Engineer: The target is a bacterial thioredoxin, and the binder is a nanobody.

Target sequence: MKAISNNTEFEQIIAGEKPVVLDFYADWCGPCRALLPVLEAVETDYAEHIVVAKVNVDQNPELAAKFGVRSIPAVYLMKNGAVVDQFTGVQGRPEINKRIDHLISADIDNTSKLNIMPH

Starting nanobody: EVQLVESGGGLVQPGGSLRLSCAASGFTFSDYYMSWVRQAPGKGLEWIGEINTDGTLYYNPSLKSLVTISRDNSKNTLYLQMNSLRAEDTATYYCTAYLLDEYGTVGLENYWGQGTTVTVSS

The predicted pose of the binder on its target:
Amino acid sequence: MKAISNNTEFEQIIAGEKPVVLDFYADWCGPCRALLPVLEAVETDYAEHIVVAKVNVDQNPELAAKFGVRSIPAVYLMKNGAVVDQFTGVQGRPEINKRIDHLISADIDNTSKLNIMPH
Amino acid sequence: EVQLVESGGGLVQPGGSLRLSCAASGFTFSDYYMSWVRQAPGKGLEWIGEINTDGTLYYNPSLKSLVTISRDNSKNTLYLQMNSLRAEDTATYYCTAYLLDEYGTVGLENYWGQGTTVTVSS
Repeated sequence: MKAISNNTEFEQIIAGEKPVVLDFYADWCGPCRALLPVLEAVETDYAEHIVVAKVNVDQNPELAAKFGVRSIPAVYLMKNGAVVDQFTGVQGRPEINKRIDHLISADIDNTSKLNIMPH
Repeated sequence: EVQLVESGGGLVQPGGSLRLSCAASGFTFSDYYMSWVRQAPGKGLEWIGEINTDGTLYYNPSLKSLVTISRDNSKNTLYLQMNSLRAEDTATYYCTAYLLDEYGTVGLENYWGQGTTVTVSS
């Protein structure tokens, strides 16, 4: 799973062709540690369709602020530079899979692009 | 008013042991998840481990052989026992407390102590 360490890496990942699952976390966060192996399994199962990345909020406070993150874990599902869906807390695989399947099939209008992106 | 006050830090020789305490007040201690986190000079935060409300323990795998976390709910106190200390264990040690919200998340403005400094040196 890619750990985003700065805004440049973030922009590179969301500019790619695949949809992005973005996990905001901290090392001290108990539920974040519980979600991580679930998202690693999702990454493996969906490897040809999505990119899964994580953002440590202690190391990237500006990026966390851009997404309005106030509690963690917070997961954003992104396609074509837009947030398509989000969820918080630990979720089971059936629920996550359902959201990922919608993300892959979503038809995103460019006028719906997320305004919290740099640029 | 919520307070977390770490104590027990100081100078210790390599190979030595130290027990840190975190005295809590201003909240129902037994309801909170408690953690230890440390920060070596010039480094980022490093999570040490957590003890849940039911006493279940989770440790950073790289530190598991060196540390033991415990809590005494009758004294509102969290403990960190450290053994076989090395120079790289020199850091400020913080205790933290969090409660899960209705969505199973932790707020970014959770409770932190001021820290206690451990120096491991000959």

Where do they meet?

Analyst: At the target's Trp28 to Arg33 stretch and its loops around Ile72 and Gly89, numbering each chain sequentially. Structures and binding effects here are all computed, not measured. In the binder's CDR3 loop, Val106 and Leu108 form backbone hydrogen bonds with target Ile72 and Arg70. Both pack against target Trp28, as do framework Trp47 and Trp112, while binder Glu50 forms a salt bridge with target Arg33.

Engineer: The first step combines leucine 100 to tyrosine, threonine 105 to serine and glycine 107 to serine. Is that stronger or weaker than the parent, the best design so far?

Analyst: Neither, it is predicted to be about on par, so the parent stays. Binder Tyr100 still rests on target Pro31. Ser105 hydrogen-bonds to the target's Gly89 backbone, and binder Asp101 takes over the bond to target Ser71.

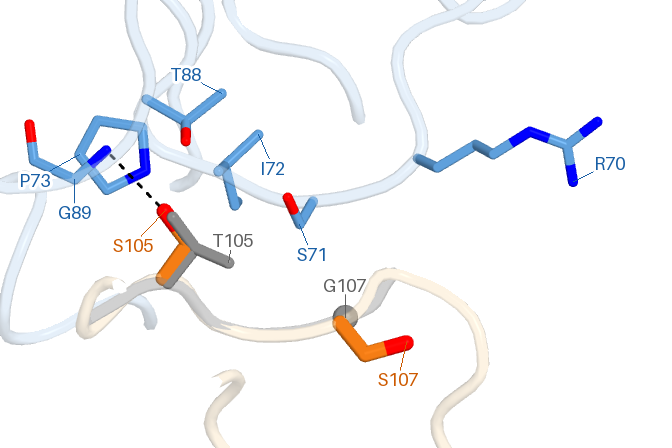
Threonine 105 to serine and glycine 107 to serine near target Ser71 and Gly89, with old side chains gray, new ones orange and target residues blue. The close-ups each come from a single predicted structure, whose polar contacts are dashed; the text follows the consensus of the predictions, so the two can differ.

Engineer: Is the binder worse after threonine 105 to arginine?

Analyst: Yes, it is predicted to bind worse. Arginine keeps the hydrogen bond to target Ser71 but loses the packing against Ile72, perhaps being too long to settle there.

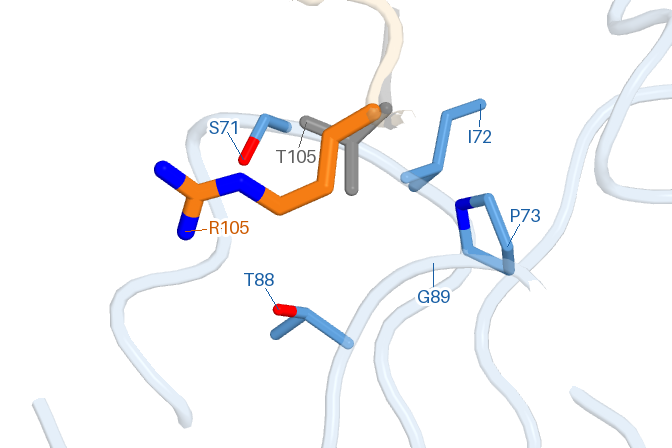
Threonine 105 to arginine, with target Ser71, Ile72 and Thr88.

Engineer: Would binding suffer with valine 106 to isoleucine?

Analyst: Yes, predicted binding would suffer. The backbone bond survives, but the larger side chain trades target Trp28 for Cys29, suggesting a closely fitted spot.

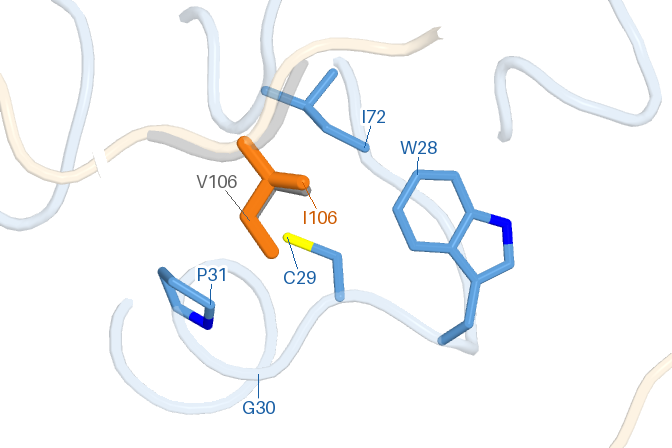
Valine 106 to isoleucine, with target Trp28, Cys29 and Pro31.

Engineer: Is the glycine 107 to serine variant stronger or weaker?

Analyst: Stronger in the prediction, and it becomes the parent. Either residue only grazes target Trp28, Arg70 and Ser71, so contacts don't explain the gain. Serine may steady the backbone between its two anchored neighbours.

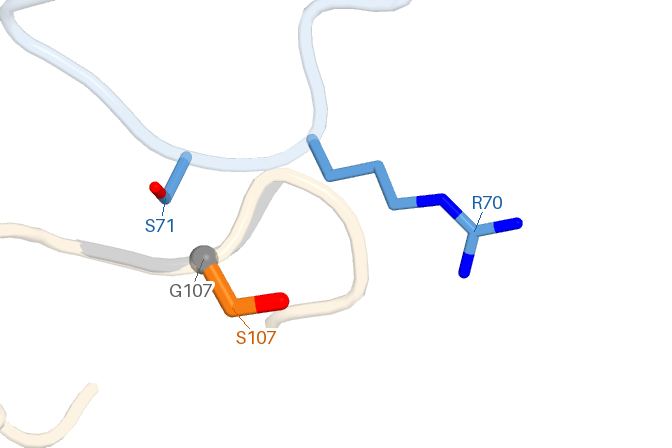
Glycine 107 to serine, with target Arg70 and Ser71.

Engineer: Does tyrosine 98 to glycine make a worse binder?

Analyst: Yes, far worse, as modelled. The tyrosine's hydrogen bond to the target's Gly30 backbone disappears, and binder Leu100 comes off target Pro31. New packing elsewhere, including binder Val37 against target Trp28, apparently cannot compensate.

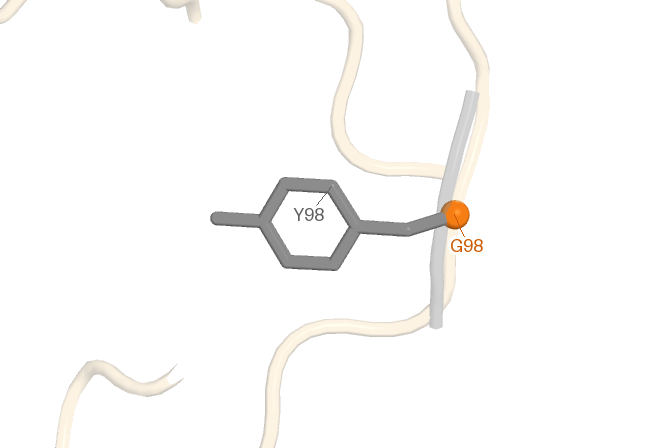
Tyrosine 98 to glycine, with the old binder laid onto the new pose.

Engineer: Would serine 107 to leucine hurt binding?

Analyst: Yes, computed binding would suffer badly. Leucine makes little contact itself, while binder Glu50 loses its salt bridge to target Arg33 and framework contacts shift. Bulk here may disturb how the whole binder sits.

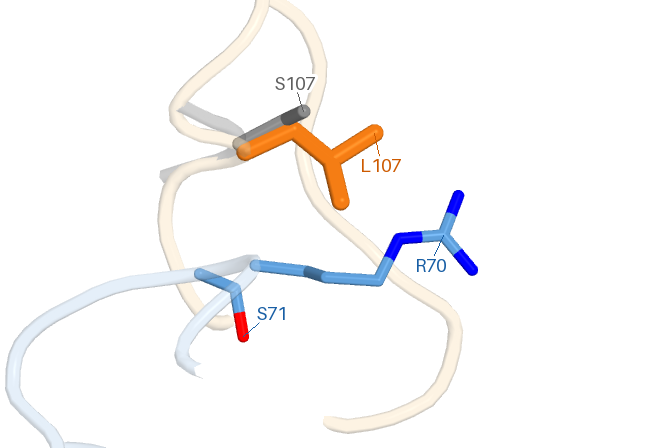
Serine 107 to leucine, with target Arg70 and Ser71.

Engineer: Stronger or weaker with threonine 105 to proline?

Analyst: Far weaker by prediction, with no reliable pose to interpret. Proline lacks the hydroxyl that can bond to target Ser71 and restricts the backbone, and either could matter.

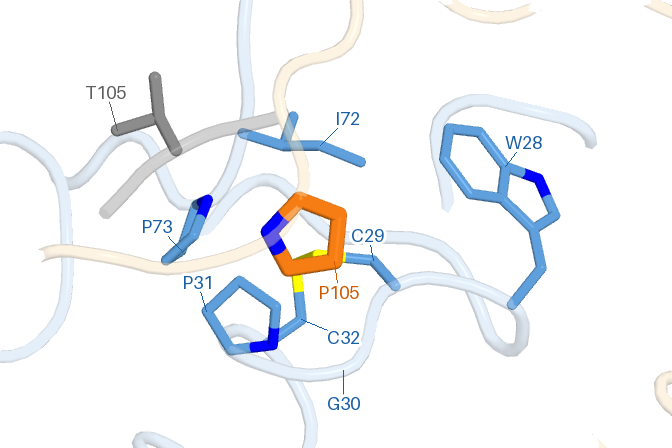
Threonine 105 to proline, laid onto the earlier design's pose, with target Pro31, Ile72 and Pro73.

Engineer: Is the binder worse after tyrosine 58 to aspartate?

Analyst: No, it is predicted to bind better, and the edit is kept. The tyrosine, in CDR2, has no lasting contact, whereas aspartate forms a salt bridge with target Arg33. Pairing with that positive charge probably explains the gain.

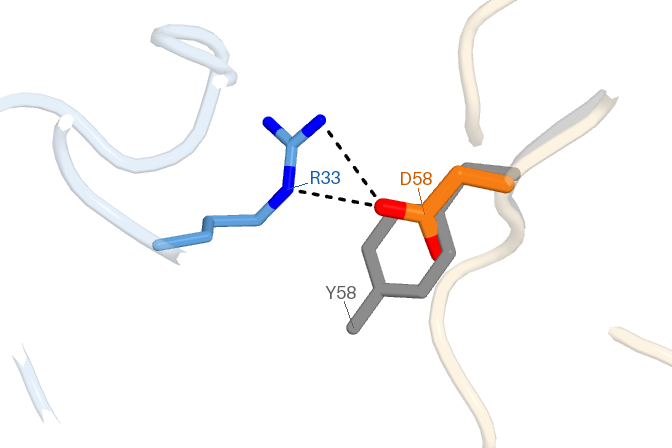
Tyrosine 58 to aspartate, with target Arg33.

Engineer: Would binding suffer with asparagine 52 to glutamate?

Analyst: Yes, it is expected to suffer. Neither residue at this CDR2 position holds on to the target, so the cause is unclear, but adding negative charge evidently isn't enough by itself.

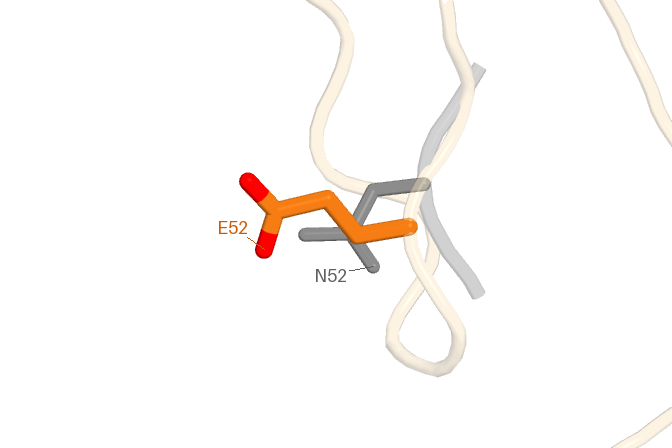
Asparagine 52 to glutamate in the binder.

Engineer: Is the threonine 96 to methionine variant stronger or weaker?

Analyst: Neither, it is modelled as about level and isn't kept. Methionine reaches from the base of CDR3 to target Trp28, which threonine doesn't, but binder Asn110 loses its packing on that ring. The two effects may cancel.

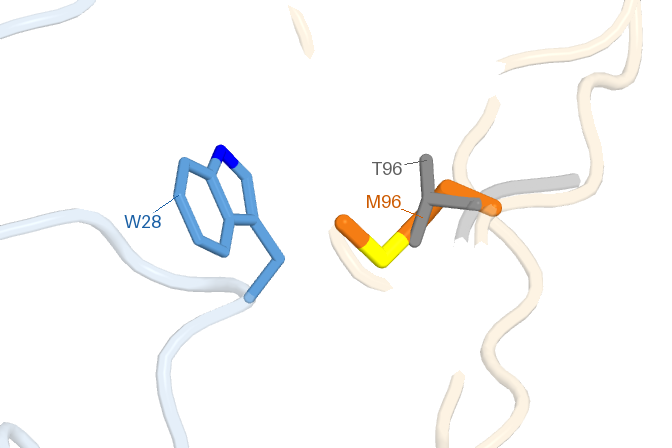
Threonine 96 to methionine, with target Trp28.

Engineer: The next step joins threonine 96 to methionine, tyrosine 98 to glycine and leucine 100 to isoleucine. Is the binder worse?

Analyst: No, it is predicted to bind better, and all three carry forward. Binder Met96 and Val37 pack against target Trp28, while Gly98 gives up the bond to target Gly30 and Ile100 only brushes target Pro31. Target Arg33 exchanges its salt bridge with binder Glu50 for a hydrogen bond with binder Asn60.

Alone, Met96 is neutral and Gly98, on an earlier parent, very harmful. Removing the tyrosine may let the binder settle around the methionine, but no single edit can take the credit.

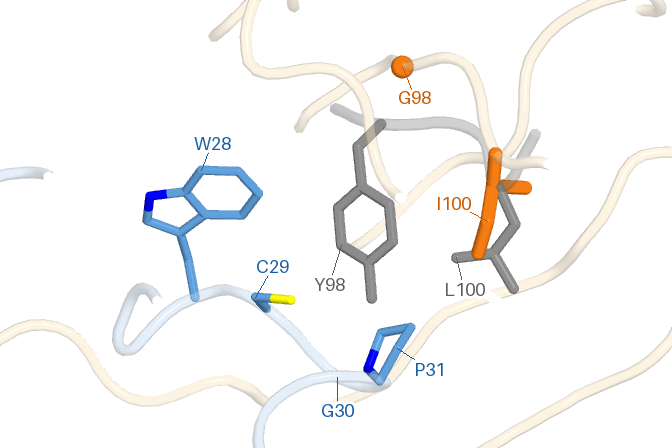
Tyrosine 98 to glycine and leucine 100 to isoleucine, with target Trp28, Gly30 and Pro31.

Engineer: Would leucine 57 to threonine, methionine 96 to threonine and leucine 99 to threonine together hurt binding?

Analyst: Yes, predicted binding would fall sharply. Binder positions 57 and 99 have no stable contact before or after, while 96 loses target Trp28. That fits Gly98 depending on the methionine, though the lost leucines could affect the binder's own shape.

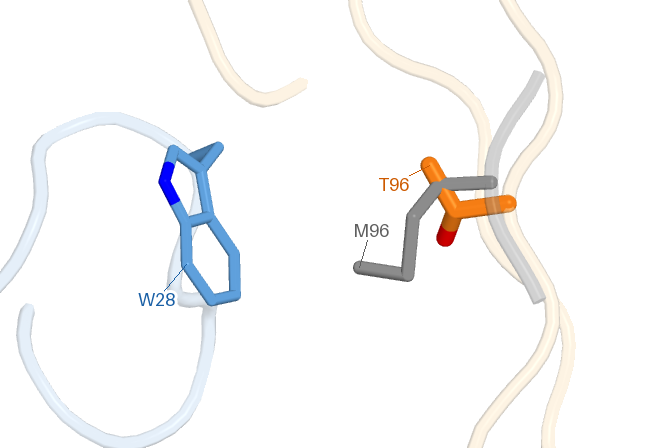
Methionine 96 to threonine, with target Trp28.

Engineer: Does leucine 108 to phenylalanine make it stronger or weaker?

Analyst: Much weaker, as computed. The ring keeps leucine's contacts and adds target Val57, but hydrogen bonds from binder Asn60 to target Arg33 and binder Thr105 to target Thr88 vanish. Accommodating it may pull other parts out of place.

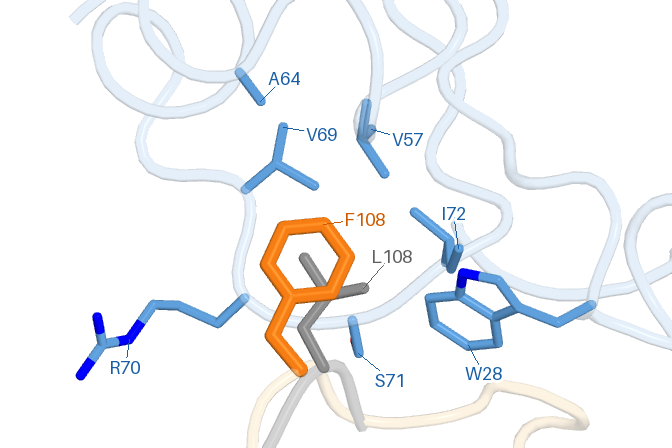
Leucine 108 to phenylalanine, with target Trp28, Val57, Val69 and Ile72.

Engineer: Is the binder worse after tyrosine 103 to phenylalanine?

Analyst: No, predicted binding is about the same, and the parent stays. This CDR3 residue bonds backbone to backbone with target Val90 either way, so the hydroxyl seems dispensable.

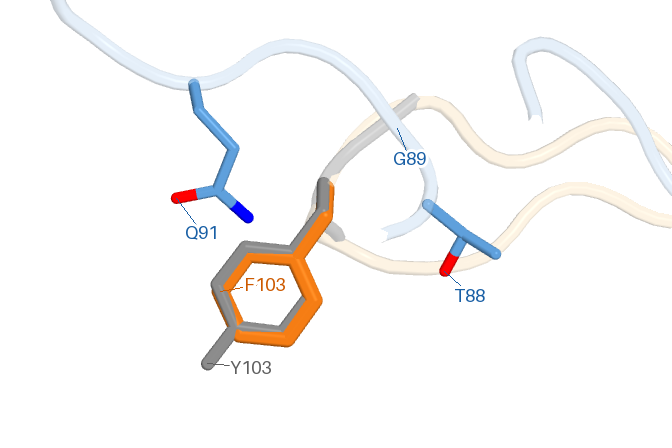
Tyrosine 103 to phenylalanine, with target Thr88, Gly89 and Gln91.

Engineer: Would binding suffer with methionine 96 to threonine, serine 107 to histidine and asparagine 110 to proline?

Analyst: Yes, severely in the prediction, and no trustworthy pose emerges. The step removes methionine's packing on target Trp28 and puts bulk and rigidity at two CDR3 positions that scarcely meet the target. Any of these could be responsible.

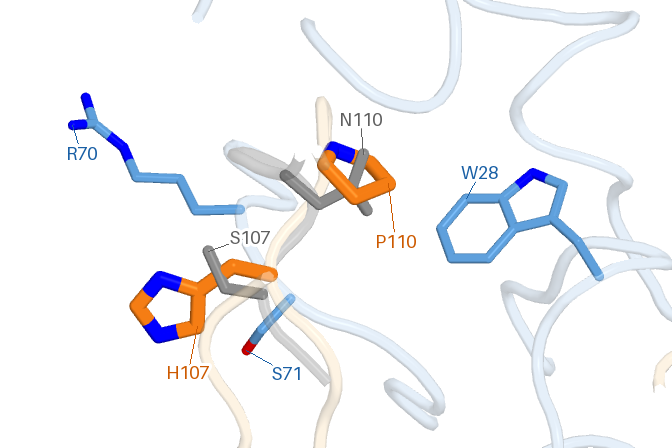
Serine 107 to histidine and asparagine 110 to proline, with target Trp28, Arg70 and Ser71.

Engineer: Is the valine 106 to methionine variant stronger or weaker?

Analyst: Weaker, as modelled. Methionine keeps target Trp28 and the backbone bond to Ile72 but loses Pro31. Binder Glu50 and Ile100 gain contacts while Val37, Trp47 and Asn60 lose some. As with isoleucine, a side chain larger than valine seems to fit less well.

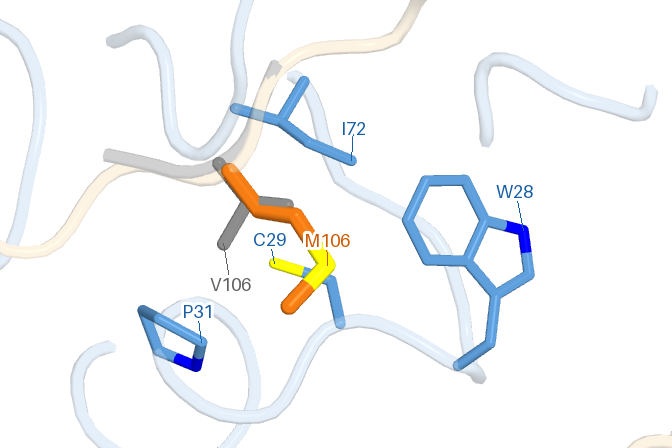
Valine 106 to methionine, with target Trp28, Pro31 and Ile72.

Engineer: Does threonine 105 to serine make a worse binder?

Analyst: No, it is expected to bind about the same, so threonine stays. Serine hydrogen-bonds to target Ser71 instead of Thr88 and Gly89, and still lies against Thr88. Either small hydroxyl residue appears to find a partner.

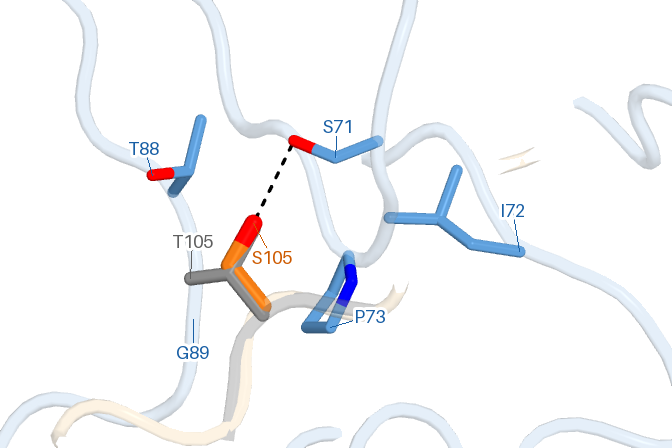
Threonine 105 to serine, with target Ser71, Thr88 and Gly89.

Engineer: Which design is best overall?

Analyst: The one combining tyrosine 58 to aspartate, threonine 96 to methionine, tyrosine 98 to glycine, leucine 100 to isoleucine and glycine 107 to serine. It is predicted to bind far better than the start, with a confidently modelled interface.

Final sequence: EVQLVESGGGLVQPGGSLRLSCAASGFTFSDYYMSWVRQAPGKGLEWIGEINTDGTLDYNPSLKSLVTISRDNSKNTLYLQMNSLRAEDTATYYCMAGLIDEYGTVSLENYWGQGTTVTVSS

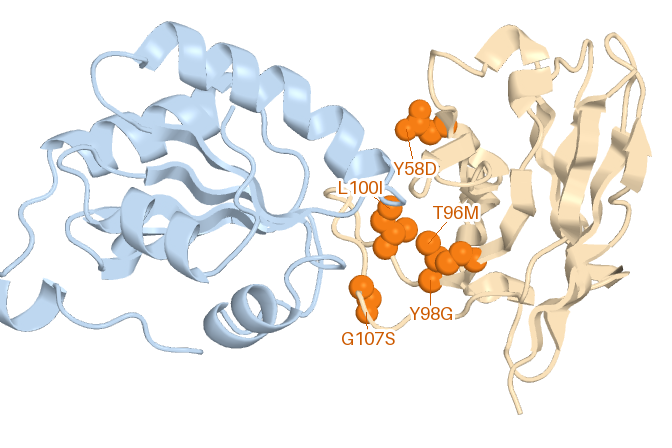
The whole final complex, with the target pale blue, the binder pale orange and side chains that differ from the start as orange spheres.

Engineer: What does this target want from a binder?

Analyst: The predictions favor surrounding target Trp28 with hydrophobic side chains, here binder Val37, Trp47, Met96, Val106, Leu108 and Trp112, with Met96 accompanied by Gly98 and Ile100. Binder positions 103, 106 and 108 supply backbone bonds to target Val90, Ile72 and Arg70.

They also favor a small hydroxyl residue at binder 105, serine at 107 and polar partners for target Arg33. Binder Asp58 helps on arrival, although Asn60 holds that arginine in the final pose.

In the binder, they argue against enlarging Val106 or Leu108, bulk at 107, arginine or proline at 105, glutamate at 52, and cutting Tyr98 to glycine on its own.